Nanobody mutations against a TerB family protein

The target was a TerB family tellurite resistance protein from a Cyclobacteriaceae bacterium, possibly just one domain of it.

Target sequence: MEQNTYFDALLYLLRVIVYADGVFDEDEVRAIKDICKQEDVSEEYYGDFVSRTKGFSEKKMYQNGIDMIQECTLDEQLRTFAWLYKIAEVDGKVHVKEVRFLLYSLRHTDIEFAQVEKKAGELPAILV

The site combined helical residues, including R15, Y19, V29, Y46, V50 and M61, with loops spanning G22 to F24 and K54 to S57. The binder was a nanobody (VHH) of 120 residues.

Starting nanobody: QVQLQESGGGLVQAGGSLRLSCAASGSTSRIKLTGWYRQAPGKEREFVAGIDLLGGKVYADSVKGRFTISRDNDTVYLQMNSLKPEDTAVYYCAASVSGFTWDEEDFDYWGQGTQVTVSS

Modelled complex:
């Protein structure tokens, strides 16, 4: 399976935001599956990603995600953070940790939170 | 609290198949990873296969292509085909609520184990 820097950056950060939060629900799981579909990340690609990362600590997952997102184009960075934003507000179950995760992650980029909010409003809905 | 109950173990001839089941009950909405481990006599417990919240599947190299993990609601299955004498072990179902690695120490709940014996 040929690796894709954008797909891996997206999956690293999505996994950290969802799995690190001790509280989530079926809507968050469905939202991530929707995001993968919208971005053309196949189930096969996701399975390969899980296999490649099976021994990675949370710290390594996050560091890899941050390192790889910086290699992505600006549009790819904005789409990634916009998806993270949409996850954080899914089903009205937004936790302070998810917002802090997003804000902390943005400090590694030249992207401002307002740009993420605008981009999130332009992306397709991720519910049902 | 999560409780796990394995079933489906038994005696089978080499080349045969078995299907193990792991039924989870209790606070199952918090389970992020479910996996199968096995322990043969005189050996350390080893990872066999796992499935995550999103349906991502991981297999040990020794079983890849022969074993298939799947999930239906709160029950996780391990379909074991083309069984070999080397697959003889007690198989344990395990669940993680912490959710990050497939390392044994990250699993919070364990079943009692089911014996699989593959004869020559």
């Amino acid at each position: 399976m040929e690796q894709n820097t954008y797909f891996d950056a997206l999956l690293y950060l999505l996994r950290v935001i969802v799995y690190a939060d001790g509280v989530f629900d079926e809507d968050e799981v469905r939202a991530i599956k929707d995001i993968c579909k919208q971005e053309d990340v196949s189930e096969e690609y996701y399975g390969d990603f899980v296999s490649r990362t099976k021994g990675f600590s949370e710290k390594k997952m996050y560091q890899n995600g941050i390192d790889m997102i910086q290699e992505c184009t600006l549009d790819e960075q904005l789409r990634t953070f916009a998806w993270l934003y949409k996850i954080a507000e899914v089903d009205g179950k937004v936790h302070v940790k998810e917002v802090r995760f997003l804000l902390y992650s943005l400090r590694h980029t030249d992207i401002e939170f307002a740009q993420v909010e605008k981009k999130a409003g332009e992306l397709p809905a991720i519910l049902v | 609290q999560v409780q796990l109950q394995e079933s489906g173990g038994g005696l089978v001839q080499a080349g045969g198949s078995l299907r193990l089941s792991c039924a989870a009950s209790g606070s199952t909405s918090r389970i992020k990873l479910t996996g199968w481990y096995r322990q043969a006599p005189g050996k350390e417990r080893e990872f066999v296969a796992g499935i995550d919240l999103l349906g991502g599947k991981v297999y040990a190299d020794s079983v890849k292509g022969r074993f298939t993990i799947s999930r239906d609601n709160d029950t996780v299955y391990l379909q074991m085909n083309s069984l070999k004498p080397e697959d003889t072990a007690v198989y344990y179902c395990a669940a993680s609520v912490s959710g990050f690695t497939w390392d044994e120490e990250d699993f919070d709940y364990w079943g009692q184990g089911t014996q699989v014996t593959v004869s020559s």

Numbering runs sequentially along each chain and follows no antibody scheme. All structures were computed, and designs were judged by predicted interface scores, with no affinities measured. Each trial mutated the running best, initially the starting nanobody.

Trial 1. The mutations were D to W at position 52 and G to L at position 56, both in CDR2, and T to E at position 101 in CDR3. D52 had hydrogen bonded to target Y19 and Y46, while the other two only grazed the target. The variant was far inferior by the score, and its placement was uncertain. Trading a small polar anchor for a bulky ring may have hurt, but no single mutation could be blamed.

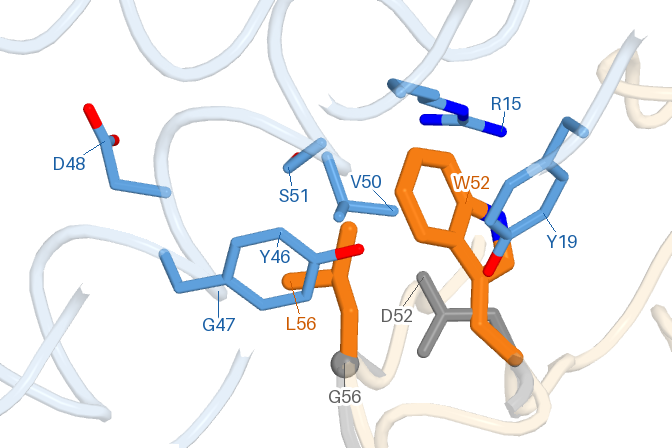
D to W at position 52 and G to L at position 56, overlaid on the earlier pose near target R15, Y19 and Y46, with old side chains gray, new ones orange and target residues blue. Only one of the repeated predictions is pictured each time, with dashes for its possible hydrogen bonds; the text counts only contacts that most of the models share.

Trial 2. T to W at position 101 was tried alone. The threonine had made only slight contact with target K54, G55 and F56. By the score, the result was greatly inferior to the start. No reliable binding geometry emerged, perhaps because there was too little room for an indole against this loop.

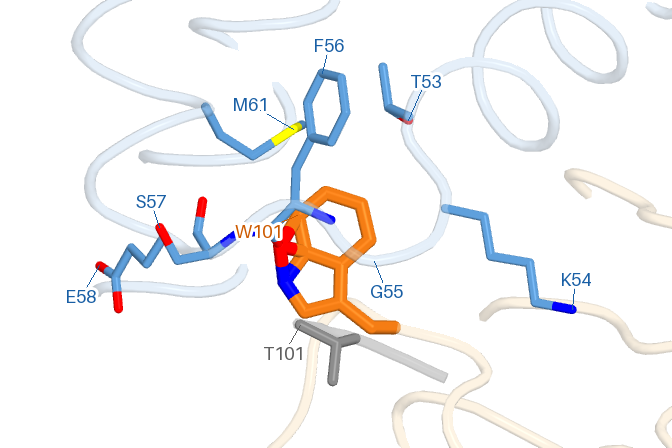
T to W at position 101, beside target K54, G55 and F56.

Trial 3. The mutation was L to V at position 54 in CDR2, where leucine had rested against target V29, I32, K33 and Y46. This proved far inferior by the score, with no dependable pose. Valine is also hydrophobic, but it is shorter and branches closer to the backbone, so it probably could not reach across the patch.

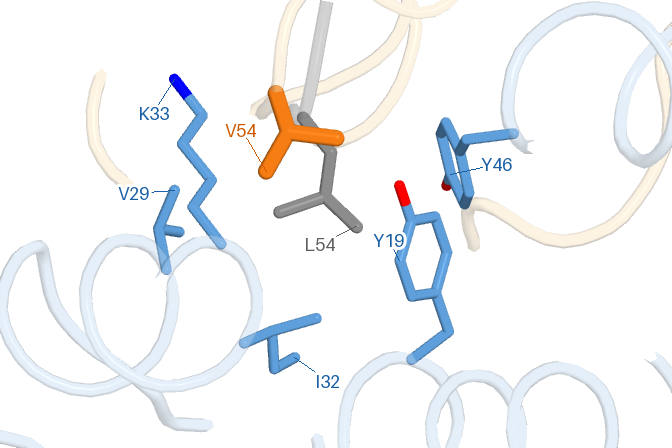
L to V at position 54, overlaid on the earlier pose near target V29, I32 and Y46.

Trial 4. Next came L to H at position 54, replacing the same leucine on the patch around target V29 and I32. Again the score marked the variant as much inferior, and the model could not place it reliably. A flat, polar ring presumably suited this greasy surface poorly. Together with the valine result, this suggested that both reach and hydrophobicity mattered.

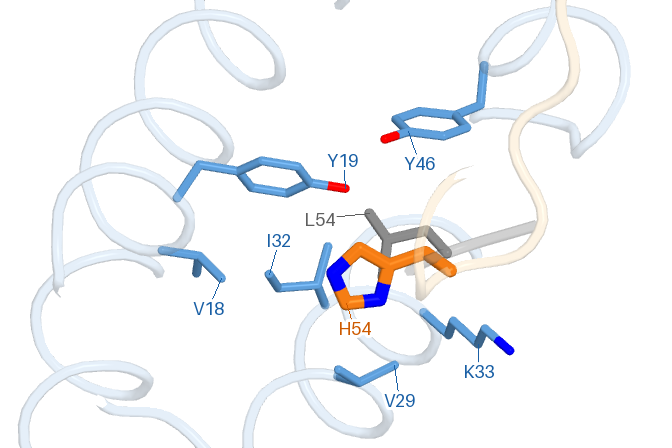
L to H at position 54, overlaid on the earlier pose near target V29, I32, K33 and Y46.

Trial 5. CDR3 received G to M at position 99, where glycine had lightly brushed target R15 and Y19. The variant came out far inferior by the score, its pose unresolved. The side chain may have crowded those residues, or the loop may have needed a backbone shape that glycine adopts easily.

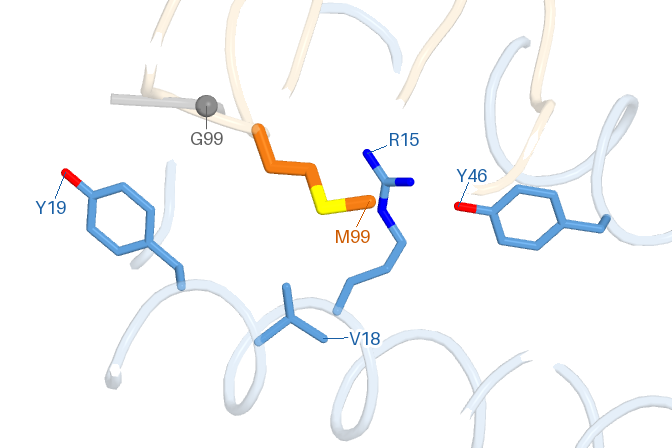
G to M at position 99, beside target R15 and Y19.

Trial 6. This combined V to I at position 58 in CDR2 with T to G at position 101 and W to I at position 102 in CDR3. V58 had contacted target S51 and K54, T101 had skimmed the adjoining loop, and W102 had lain against K54 and shared a backbone hydrogen bond with it. The combination was superior by the score and became the running best.

Binder I58 now met target V50 and K54, while I102 kept the K54 contact without the hydrogen bond. G101 formed a backbone hydrogen bond with target F56. Elsewhere, binder D52 gained a salt bridge to target R15, and binder F100 reached target S57. Removing the side chain at 101 plausibly let the backbones approach, although the mutations were not separated here.

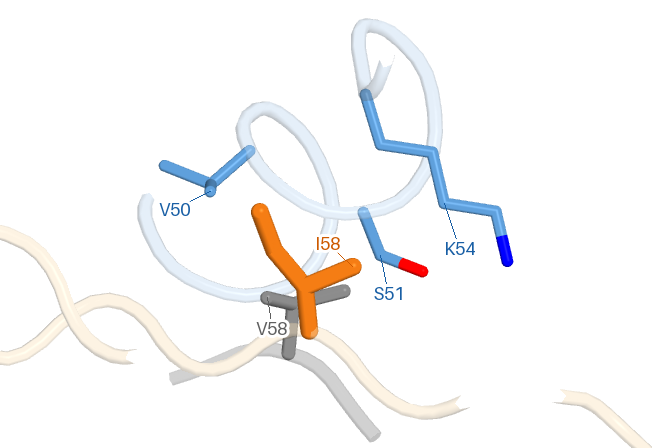
V to I at position 58, beside target V50, S51 and K54.

Trial 7. The mutation was G to I at position 101, where glycine had bonded to the backbone of target F56. The score put it far below the running best, and no trustworthy complex was predicted. A branched side chain likely obstructed the close approach of the two backbones.

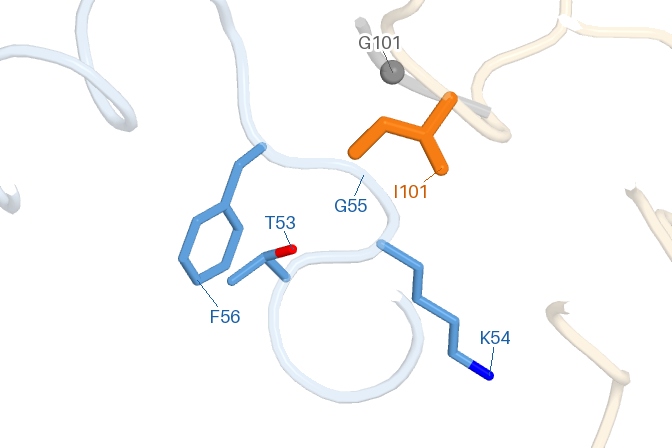
G to I at position 101, overlaid on the earlier pose near target K54, G55 and F56.

Trial 8. The mutations were K to S at position 32 in CDR1, D to A at position 52, Y to F at position 59 in CDR2 and V to I at position 97 in CDR3. K32 had contacted target Y19 and bonded to the G22 backbone, and D52 had held target R15 and Y46. The backbone of Y59 had bonded to target K54, while V97 scarcely met G22. The set was far inferior by the score and lacked a reliable pose. Alanine cannot form the salt bridge, which was one possible cause among several.

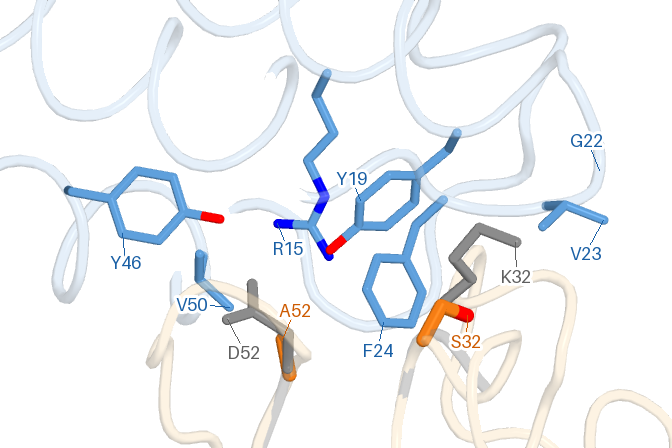
D to A at position 52 and K to S at position 32, overlaid on the earlier pose near target R15, Y19, G22 and Y46.

Trial 9. K to F at position 32 was made alone, replacing the lysine that lay against target Y19 and bonded to the G22 backbone. The outcome was greatly inferior by the score, with the placement left uncertain. Phenylalanine cannot donate that side-chain hydrogen bond, and in this background its ring apparently offered too little in return.

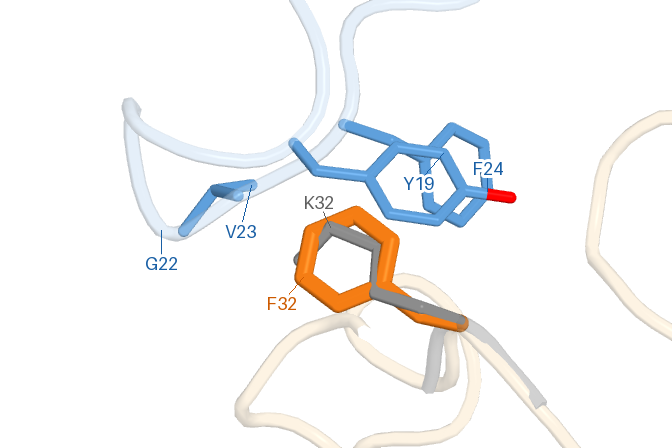
K to F at position 32, overlaid on the earlier pose near target Y19, G22 and F24.

Trial 10. K to F at position 32 returned, along with I to V at position 58, I to F at position 102 and D to N at position 103 in CDR3. K32 had engaged target Y19 and G22, I58 had touched V50 and K54, and I102 had touched K54. D103 had no lasting contact. By the score this design was superior, and all four mutations were carried forward.

Binder F32 settled against target R15, Y19 and F24. V58 and F102 both met target V50 and K54, and N103 bonded to the backbone of target G55. Framework F47 also reached target K54, the backbone of binder S98 bonded to target Y19, and binder F100 came against R15. Binder L54 lost target K33, and the backbone partner of G101 shifted from target F56 to G55. Since F32 had fared badly alone, it seemed to depend on its companion mutations, though which of them mattered was unclear.

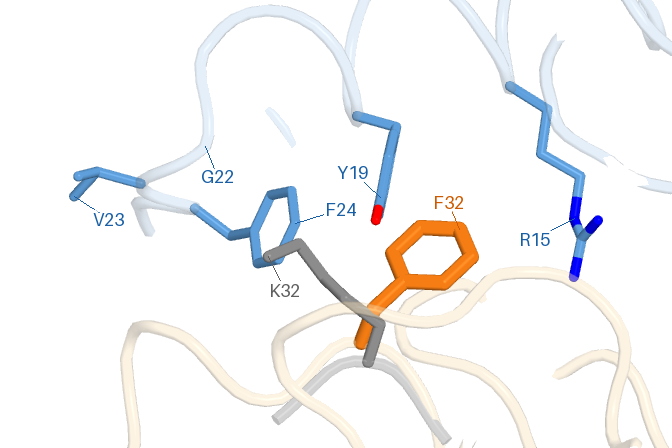
K to F at position 32, beside target R15, Y19 and F24.

Trial 11. The mutation was F to Y at position 102, whose ring had lain against target V50 and K54. The variant was inferior by the score. Tyrosine kept K54 but lost V50, and binder F47 also lost its contact with K54. The added hydroxyl may have shifted the ring within a snug, largely nonpolar cluster.

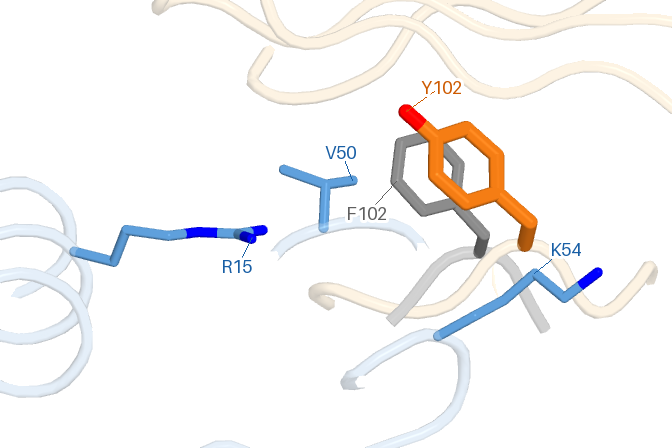
F to Y at position 102, beside target V50 and K54.

Trial 12. G to W at position 101 replaced the glycine that had bonded to the backbone of target G55. Far inferior by the score, this variant could not be positioned with any certainty. As in the starting background, tryptophan was probably too large for the space.

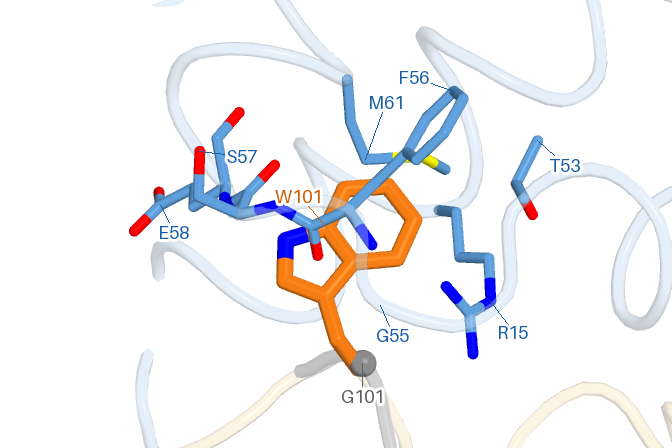
G to W at position 101, overlaid on the earlier pose near target G55, F56 and M61.

Trial 13. G to T at position 101 restored the starting residue where glycine had paired with target G55. The reversion was much inferior by the score. Threonine contacted target T53 through F56 and bonded to the backbones of G55 and F56. Across the interface, however, binder S29 lost its backbone bond with target F24, and binder F32 lost target Y19. Even a modest side chain may have tilted the nanobody, gaining local contacts at the expense of distant ones.

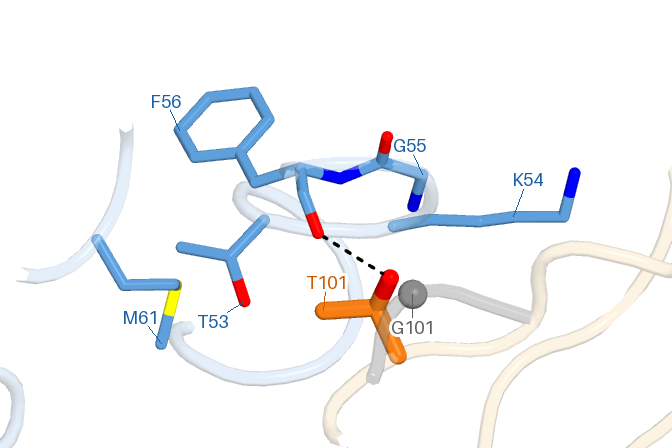
G to T at position 101, beside target T53, K54, G55 and F56.

Trial 14. This joined D to G at position 52, G to S at position 55 in CDR2 and G to W at position 101. D52 had engaged target R15 and Y46, binder G55 had grazed Y46, and G101 had bonded to target G55. The score rated the variant far inferior, and its pose was unreliable. Tryptophan at 101 had done similar damage alone, so little could be learned about the other two mutations.

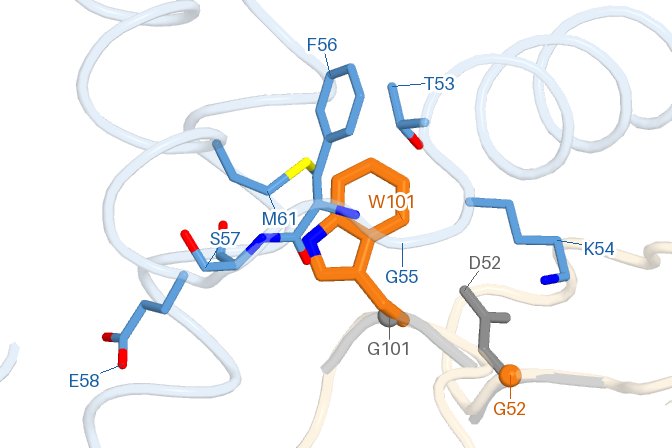
G to W at position 101 and D to G at position 52, overlaid on the earlier pose near target K54, G55 and F56.

Trial 15. The mutations were R to W at position 30 in CDR1, D to R at position 52 and K to S at position 57 in CDR2. R30 had bonded to the backbone of target G22, D52 had paired with target R15, and K57 had only brushed G47. The result was greatly inferior by the score, without a credible pose. An arginine facing target R15 could have turned attraction into repulsion, though that mutation was not isolated.

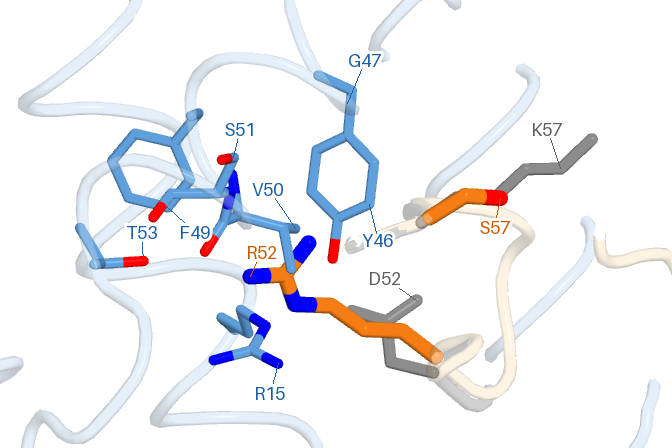
D to R at position 52 and K to S at position 57, overlaid on the earlier pose near target R15, Y46 and G47.

Trial 16. The mutation was F to M at position 100 in CDR3, where the ring had sat among target R15, V16, Y19, E58 and M61. Methionine was superior by the score, and the variant became the running best. It kept all those neighbors and added a hydrogen bond from its backbone to R15, while binder N103 now also rested against target G55. A flexible hydrophobic chain likely filled this pocket while letting the backbone settle more favorably.

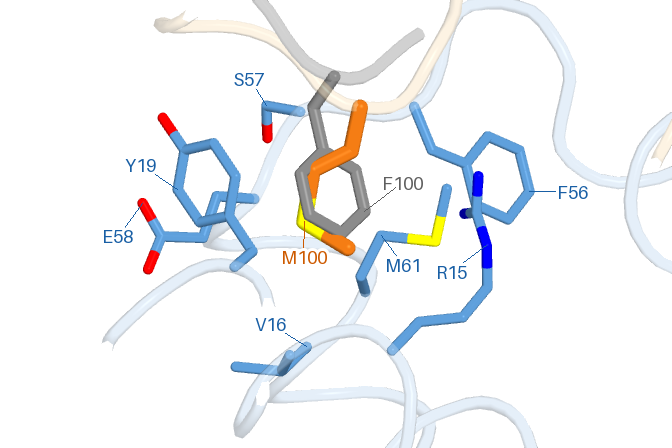
F to M at position 100, among target R15, V16, Y19, E58 and M61.

Trial 17. This combined R to T at position 30, K to R at position 57 and V to L at position 58. R30 had skimmed target G22 through F24, K57 had skimmed G47 and S51, and V58 had contacted V50 and K54. By the score, the variant was far inferior. T30 remained peripheral, R57 held no persistent contact, and L58 exchanged target V50 for S51. Binder F47 lost target K54, and G101 lost its bond with target G55. Leucine may have disturbed the cluster around K54, but the other mutations could have contributed.

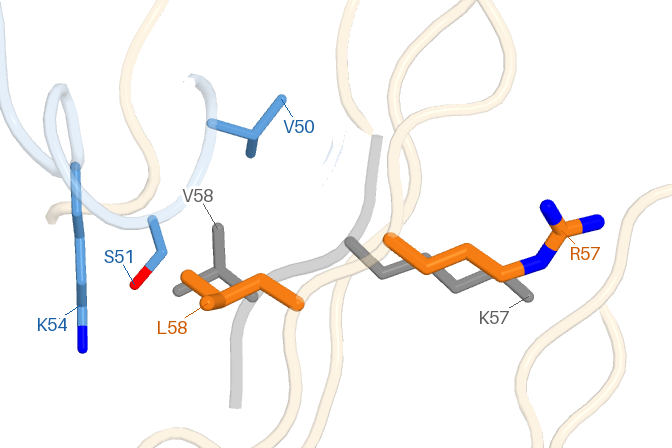
V to L at position 58 and K to R at position 57, beside target V50, S51 and K54.

The best design overall came from trial 16. It was far superior to the start by the score, and its interface was predicted with confidence. It carried F32, M100, G101, F102 and N103, with position 58 back at valine.

Final nanobody: QVQLQESGGGLVQAGGSLRLSCAASGSTSRIFLTGWYRQAPGKEREFVAGIDLLGGKVYADSVKGRFTISRDNDTVYLQMNSLKPEDTAVYYCAASVSGMGFNEEDFDYWGQGTQVTVSS

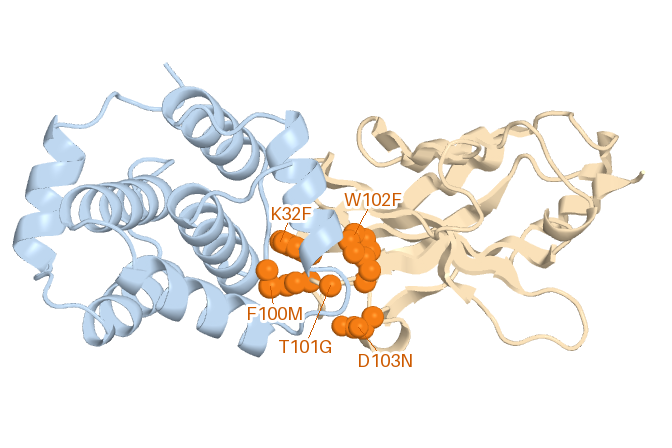
The final complex, with the target pale blue, the binder pale orange and side chains that differ from the start shown as orange spheres.

The predictions favored a binder with hydrophobic side chains of well-matched shape. That meant leucine at 54 against target V29, I32 and Y46, and methionine at 100 in the pocket lined by target V16, Y19 and M61. Around target K54, they favored phenylalanine over tyrosine at 102, alongside binder F47 and V58. Phenylalanine at 32 suited target Y19 and F24, but only with accompanying mutations.

On the polar side, the favored design kept D52 paired with target R15 and Y46, although that position was never mutated alone. Binder G101 and N103 bonded to the backbone of target G55. The predictions favored glycine at both 99 and 101, and argued against adding bulk there or putting a shorter or polar residue at 54.